The starting design is a 76-residue minibinder that sits against its target, a bacterial cupin, using its first and third helices and a C-terminal loop. All structures and binding effects described here are computed, and would have to be confirmed by experiment.

Target sequence: MFTRWDERNYREMLPGVELKTLTYGKTMLLGEFRLKKGAVIPSHSHPHEQIGYLVSGRLRFNAGDETFEAGPGDGWCFAGNLEHGVEILEDSLVVEVFSPVREDYLP

Starting binder sequence: STPEEREQAARRRLVGRFRRLLNFLEERFSPEETAEAKEVVRLLEQFVAAGETDDAKFQRLVKRFDKALAALRPLP

Predicted starting complex, target first:
């Protein structure tokens, strides 16, 4: 129901990419990502729709055939099965929601 | 620098990044689990070392690596 932030329970998904699942329900999962400058999340897809918000830092997205450079305060929505990848341009903090729940991201 | 030189430099940087991702995977998964990713990095390294220019071939290898990585790490 409620989650208080602390430094525990981050998982390293890739070099420079850490995930913490903050909370989840029946249909949605809220994750926090800590991203180091120079990290890359290669292009991929998944059936889950995702909405993100950049708390701090700078990212370069490739989504479908488009590119977009996100700064603090920017948001995005990737439909299910949309190919996307991310290059981390500065140390970044991201909050993302996935729907349906990403079961592979459950603690 | 020429467009060709910039393209080759970009390919070398990408392949270097894939090598580092492979090292990360090899620290966490067995040789059997990482065999496909390892083979693809080998082929990509050969591609750039030989100065090959067949972009369709290069992109197929890149896609092959991305698939191998996703099978081991569910990407966000």
């Amino acid at each position: 129901m409620f989650t208080r932030w602390d430094e525990r329970n981050y998982r390293e998904m890739l070099p420079g990419v850490e995930l913490k699942t903050l909370t989840y329900g029946k249909t949605m999962l809220l994750g926090e990502f800590r991203l180091k400058k120079g990290a890359v999340i290669p292009s991929h897809s998944h059936p889950h729709e995702q909405i993100g918000y950049l708390v701090s830092g700078r990212l370069r997205f490739n989504a479908g055939d488009e590119t977009f450079e996100a700064g603090p305060g920017d948001g995005w929505c990737f439909a299910g099965n949309l190919e996307h990848g991310v290059e981390i341009l500065e140390d970044s903090l991201v909050v993302e929601v996935f729907s349906p729940v990403r079961e592979d991201y459950l603690p | 620098s020429t467009p060709e030189e910039r393209e080759q430099a970009a390919r070398r940087r990408l392949v270097g990044r894939f090598r580092r991702l492979l090292n990360f995977l090899e620290e966490r998964f067995s040789p059997e689990e990482t065999a496909e990713a390892k083979e693809v990095v080998r082929l990509l390294e050969q591609f750039v070392a030989a100065g090959e220019t067949d972009d369709a071939k290069f992109q197929r290898l890149v896609k092959r690596f991305d698939k191998a990585l996703a099978a081991l790490r569910p990407l966000p």

On binder helix 1, Arg17 rests against target Val40, Leu21 meets target Pro15, Phe24 covers the target segment from Glu12 to Pro15, and Arg28 forms a salt bridge with target Glu12. Helix 3 places Leu69 against target Leu14 and Pro42. The binder loop from Arg73 to Pro76 combines side-chain packing with hydrogen bonds, most of them made by its backbone. Each design is compared with the template, meaning the best design up to that point.

P76N replaces the binder's terminal proline, which lies against target Phe33 and Ile41 and hydrogen-bonds through its backbone to target His44 and His84. Against the template, P76N is predicted to give a poorer binder. The variant cannot be placed reliably on the target, so its contacts are unknown. A polar, more flexible asparagine probably suits this nonpolar patch less well than the proline ring does.

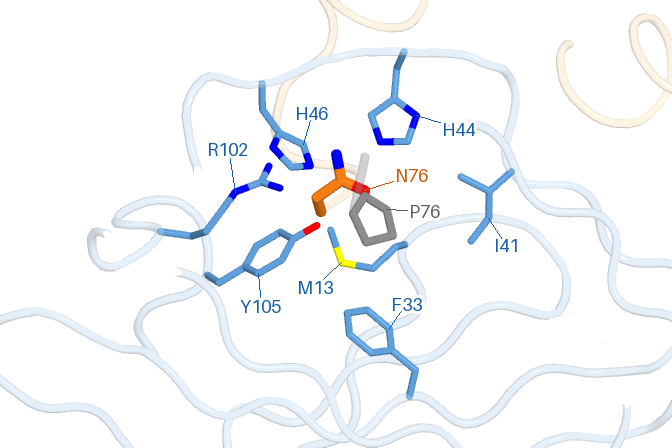
P76N is overlaid on the template's pose, with the old side chain gray, the new one orange and target residues, including Phe33, Ile41 and His44, blue. Dashes in these pictures mark polar contacts in a single prediction; the description keeps to bonds found in a majority of the models.

F24Y adds a hydroxyl to the helix 1 ring that covers target Glu12, Met13, Leu14 and Pro15. Predicted binding deteriorates relative to the template. No dependable bound arrangement emerges, but one possibility is that the site offers the hydroxyl neither room nor a hydrogen-bonding partner.

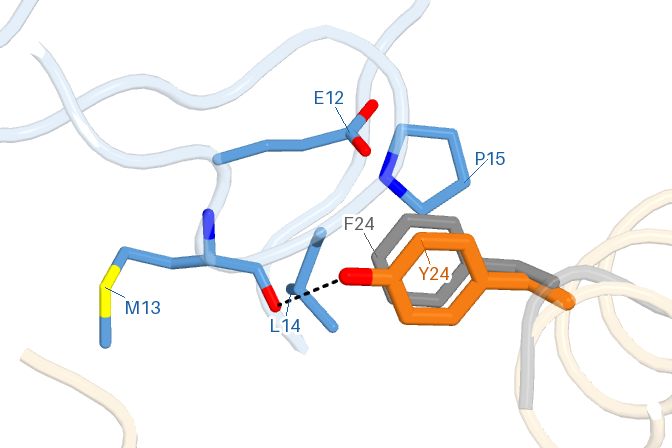
F24Y is shown with target Glu12, Met13, Leu14 and Pro15.

L75G removes the side chain of binder Leu75, a loop residue that touches target Leu14 and His44 and makes backbone hydrogen bonds to target His44, Arg102 and Tyr105. Once L75G is introduced, the modelled interaction weakens. The binder's position becomes uncertain. Glycine gives up nonpolar surface and may also loosen the backbone that makes those bonds.

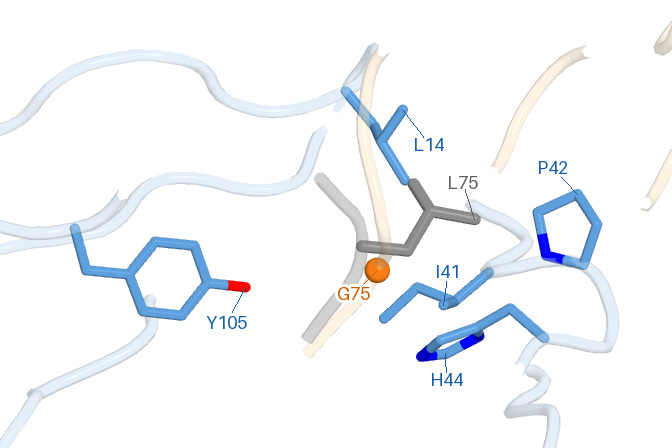
L75G is shown with target Leu14, Ile41, Pro42, His44 and Tyr105.

D66H changes a helix 3 aspartate that only grazes target Pro42 and Ser43. Per the model, it probably leaves recognition of the target about as it was. His66 settles against target Pro42, and the backbone of binder Pro76 gains a hydrogen bond to target His46. However, binder Pro74 loses its packing with target Met13 and Tyr105, and binder Leu75 loses its bond to that tyrosine. These changes may offset each other, and the template keeps Asp66.

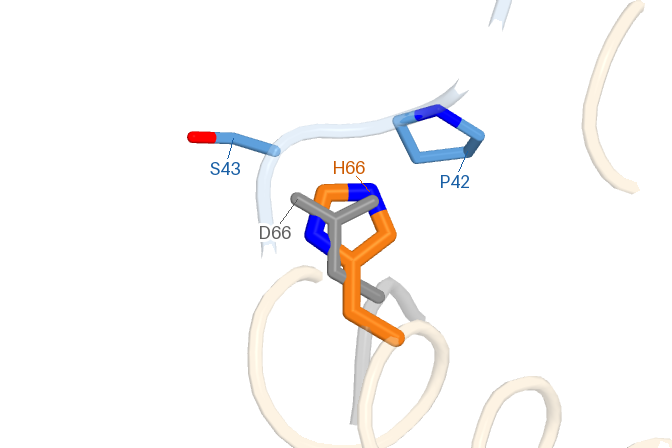
D66H is shown beside target Pro42 and Ser43.

R73K alters the binder loop arginine that hydrogen-bonds to the backbone of target Met13 and lies along target Met13 and Leu14. This variant's computed binding is weaker than the template's, and its placement is unresolved. Since lysine keeps the positive charge, charge alone seems insufficient at this position.

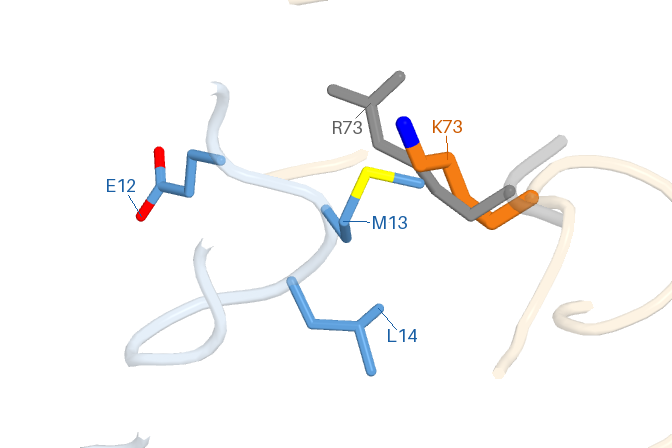
R73K is shown with target Glu12, Met13 and Leu14.

F24M exchanges the binder ring lying over target Glu12 to Pro15 for a flexible thioether chain. The mutation is predicted to make a poorer binder than the template. Its contacts cannot be assigned, but methionine is also hydrophobic, which suggests that the flat, rigid shape of phenylalanine matters.

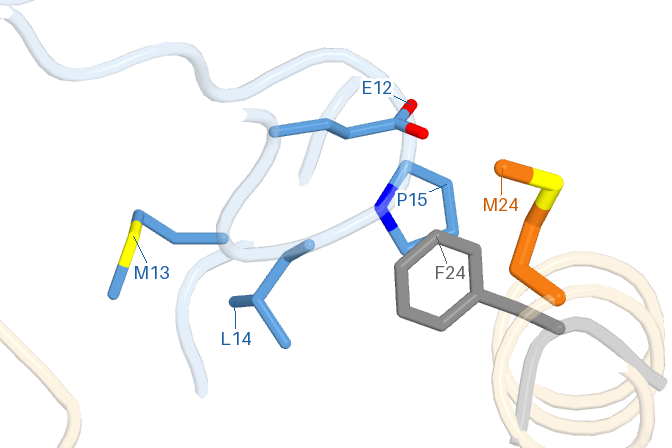
F24M is shown against the target segment from Glu12 to Pro15.

F24P puts proline at the same helix 1 position, in place of the ring that spans target Glu12 to Pro15. Computed binding declines against the template, and no reliable complex is obtained. Proline has a shorter reach and lacks the amide hydrogen used in helical bonding, so it may both remove packing and distort the helix.

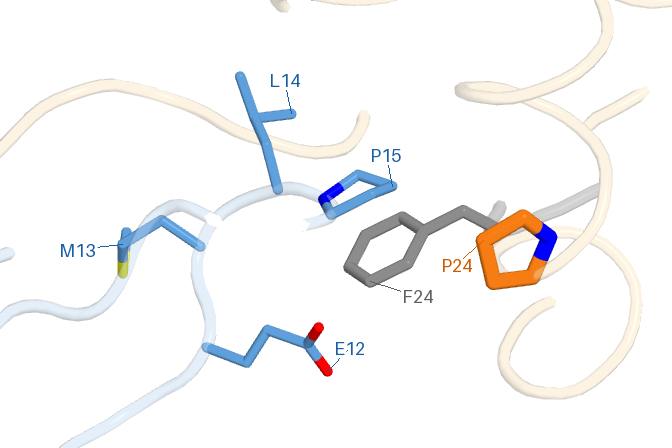
F24P is overlaid on the template's pose, next to target Glu12, Met13, Leu14 and Pro15.

L69D introduces a carboxylate on helix 3, where binder Leu69 contacts target Leu14 and Pro42. With it in place, the interaction is expected to weaken. The bound geometry is uncertain, though a likely cost is stripping water from a charged group beside nonpolar side chains.

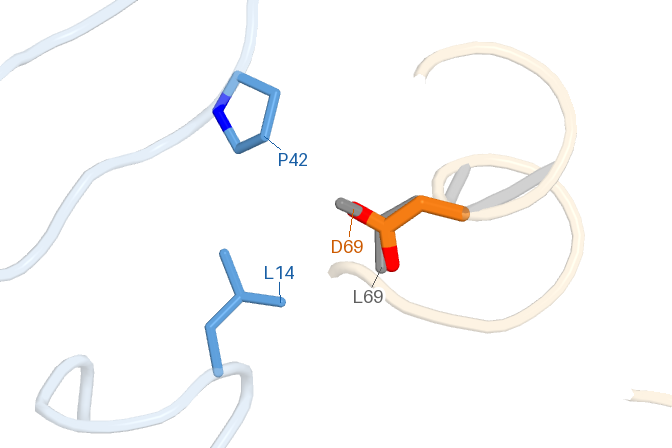
L69D is overlaid on the template's pose, beside target Leu14 and Pro42.

R73H substitutes an imidazole ring for the binder side chain that runs along target Met13 and Leu14 and bonds to the Met13 backbone. In the model, this probably impairs recognition of the target. The variant has no well-defined placement. Histidine may be too short to keep the hydrogen bond and too polar to suit the neighbouring side chains.

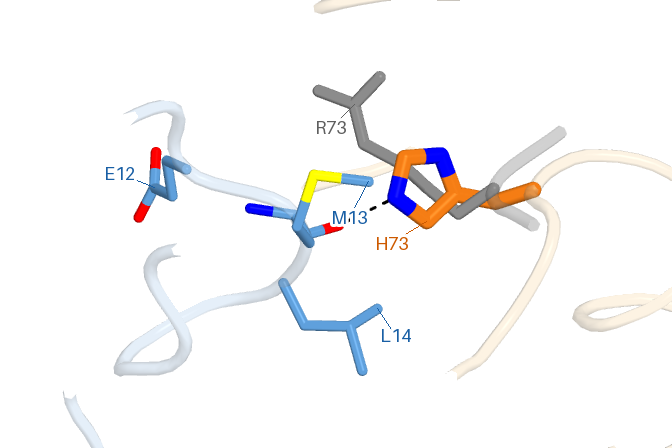
R73H is shown near target Glu12, Met13 and Leu14.

L69V shortens the helix 3 side chain that meets target Leu14 and Pro42. The predicted binding of this variant is stronger than the template's. Val69 retains only the Pro42 contact. Binder Leu21 now reaches that proline too, and binder Arg17 contacts target Gly38 and hydrogen-bonds to its backbone, while binder Leu75 loses its bond to target Tyr105. A smaller residue that is still nonpolar may let helix 1 seat more closely. The L69V design becomes the template.

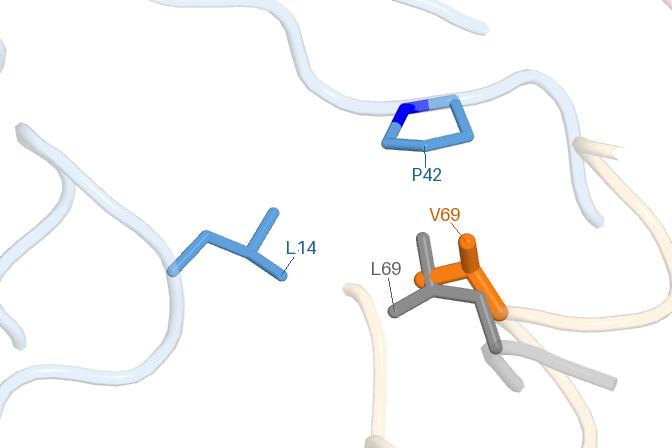
L69V is shown with target Leu14 and Pro42.

L75Y enlarges binder Leu75, which in this template fits against target Leu14, Pro42 and His44, with backbone hydrogen bonds to target His44 and Arg102. The mutation is predicted to give a far poorer binder, one that cannot be positioned with confidence. Tyrosine probably crowds the site. Together with the glycine result, this suggests a need for a medium-sized nonpolar side chain.

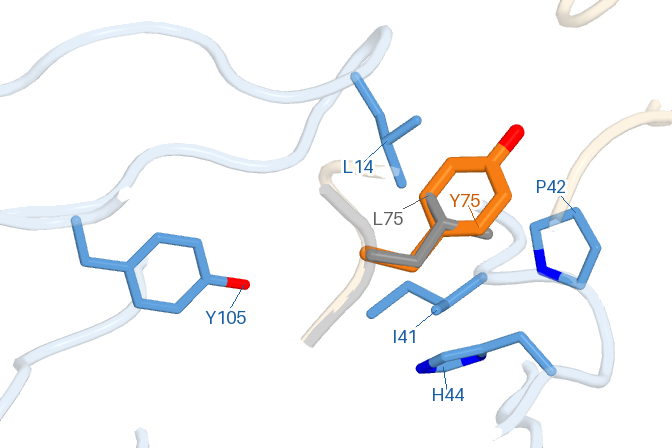
L75Y is shown among target Leu14, Ile41, Pro42, His44 and Tyr105.

F18R places a charge on helix 1, where binder Phe18 just brushes target Val40. Modelled binding deteriorates versus the template. Arg18 makes only glancing contact with target Val40 and Pro42, and binder Asp66 gains a hydrogen bond to the backbone of target Ser43. These contacts do not explain the decline.

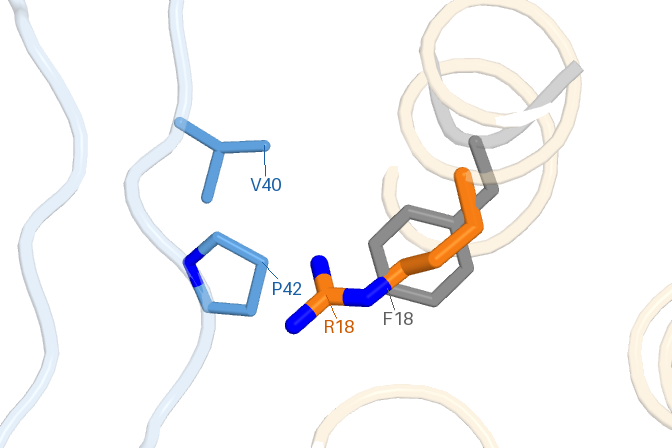
F18R is shown near target Val40 and Pro42.

L21I moves the branch point of a helix 1 side chain that, in the current template, touches target Leu14 and Pro42. Once L21I is introduced, the predicted interaction strengthens greatly. Ile21 sits against target Pro15 and Pro42, and binder Arg73 loses its packing with target Leu14. Isoleucine may fit the two proline rings better, although this modest shift in contacts does not fully account for so large a gain. The template is now L21I+L69V.

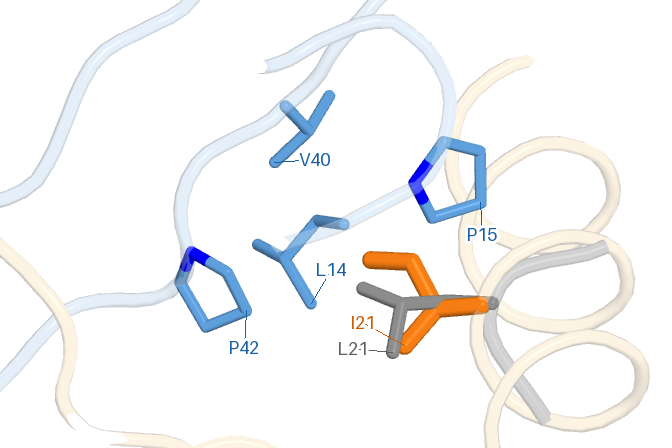
L21I is shown with target Leu14, Pro15, Val40 and Pro42.

P76H replaces the binder's terminal proline, still resting on target Phe33 and Ile41 with its backbone bonded to target His44 and His84. According to the model, recognition of the target is probably severely impaired. No trustworthy arrangement is found. As with asparagine, a polar side chain and the loss of proline's backbone constraint are plausible causes, and histidine adds bulk as well.

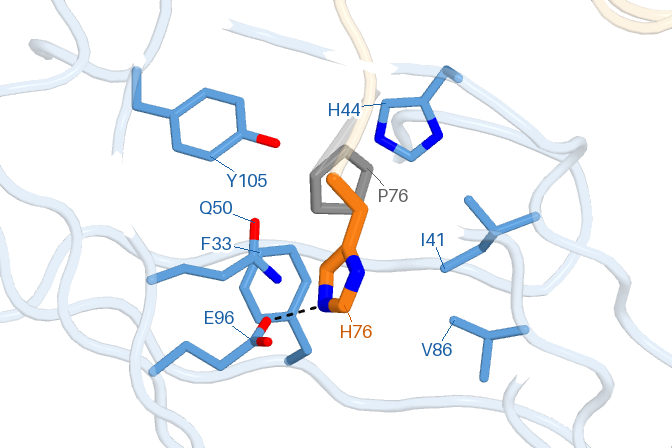
P76H is shown with target residues including Phe33, Ile41, His44, Gln50 and Glu96.

F24R swaps the binder's aromatic cover over target Glu12 to Pro15 for a long, charged side chain. The computed binding of this variant is far weaker than the template's, and its contacts are undetermined. Any attraction to target Glu12 apparently fails to make up for the ring's packing on this largely nonpolar segment.

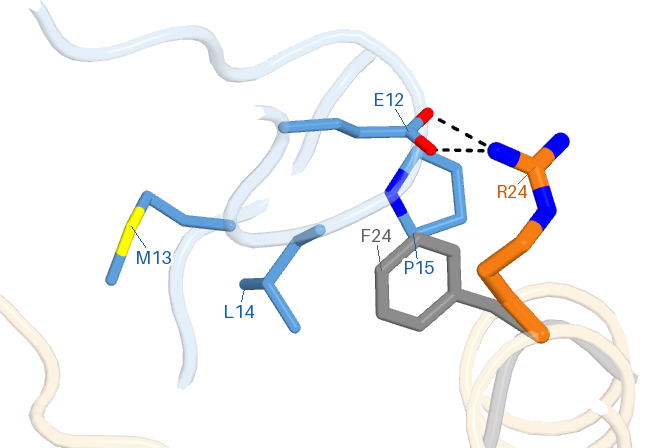
F24R is shown beside target Glu12, Met13, Leu14 and Pro15.

R73L removes the charge from binder Arg73, which in this template hydrogen-bonds to the backbone of target Glu12 and Met13. Against the template, R73L is predicted to make a better binder. Leu73 cannot form those bonds and only skims target Met13 and Leu14. Binder Ile21 gains contact with target Leu14, while binder Pro74 loses a backbone hydrogen bond to target Arg102. Leucine may suit these nonpolar neighbours better than arginine, lysine or histidine, although the latter two were tested on an earlier template. The template becomes L21I+L69V+R73L.

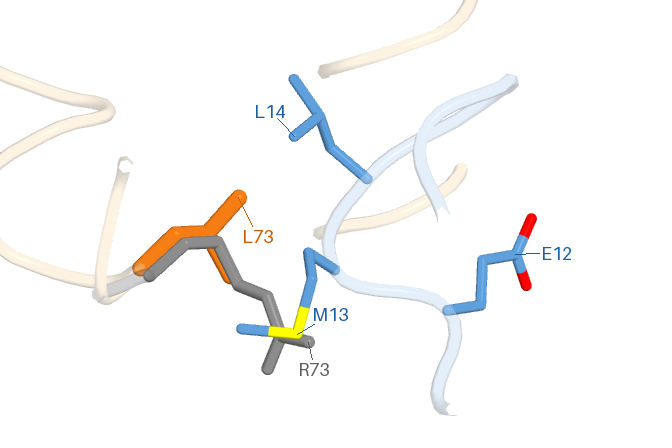
R73L is shown with target Glu12, Met13 and Leu14.

N23D adds a negative charge at a helix 1 position that has no persistent contact with the target. Predicted binding holds about steady versus the template. Asp23 also makes no lasting contact, which probably explains the tolerance, and the mutation is not carried forward.

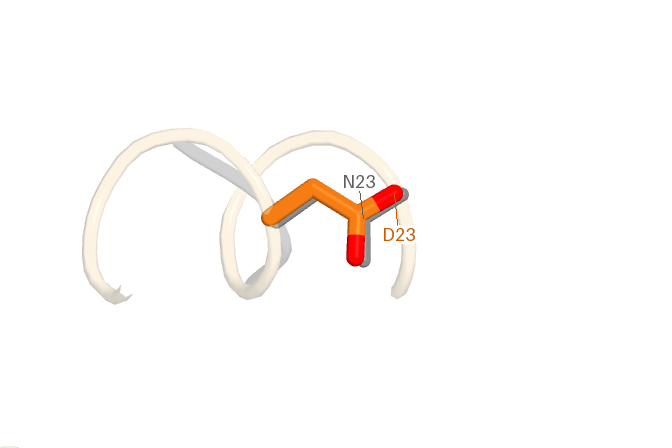
N23D is shown with no target residue close enough to be drawn.

The best design overall is L21I+L69V+R73L. It is predicted to bind far better than the starting design, and its interface is modelled with confidence.

Final binder sequence: STPEEREQAARRRLVGRFRRILNFLEERFSPEETAEAKEVVRLLEQFVAAGETDDAKFQRLVKRFDKAVAALLPLP

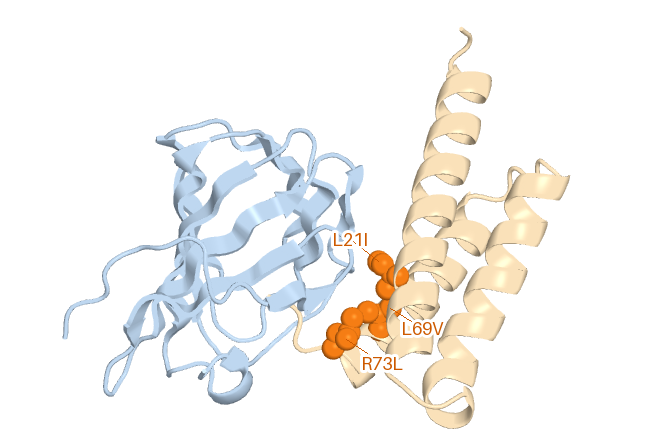
The final complex is shown with the target pale blue, the binder pale orange and the side chains changed by L21I+L69V+R73L as orange spheres.

The predictions favor a binder that covers target Leu14, Pro15 and Pro42 with nonpolar side chains of the right shape. On the binder, that means β-branched isoleucine at position 21 and valine at 69, with phenylalanine at 24, where tyrosine, methionine, proline and arginine all fare worse. In the binder loop, they favor leucine at 73, leucine at 75 and a terminal proline against target Phe33 and Ile41. The backbone from binder Pro74 to Pro76 supplies hydrogen bonds to target His44, His84, Arg102 and Tyr105.

Around these positions, binder Arg28 pairs with target Glu12, binder Arg17 bonds to the backbone of target Gly38, and the binder's own Leu14 rests on target Val40, although no mutation tests these residues or Pro74. Binder positions 23 and 66 tolerate the substitution tried at each. The predictions argue against aspartate at binder position 69, arginine at 18, lysine or histidine at 73, glycine or tyrosine at 75, and polar replacements such as asparagine or histidine for Pro76.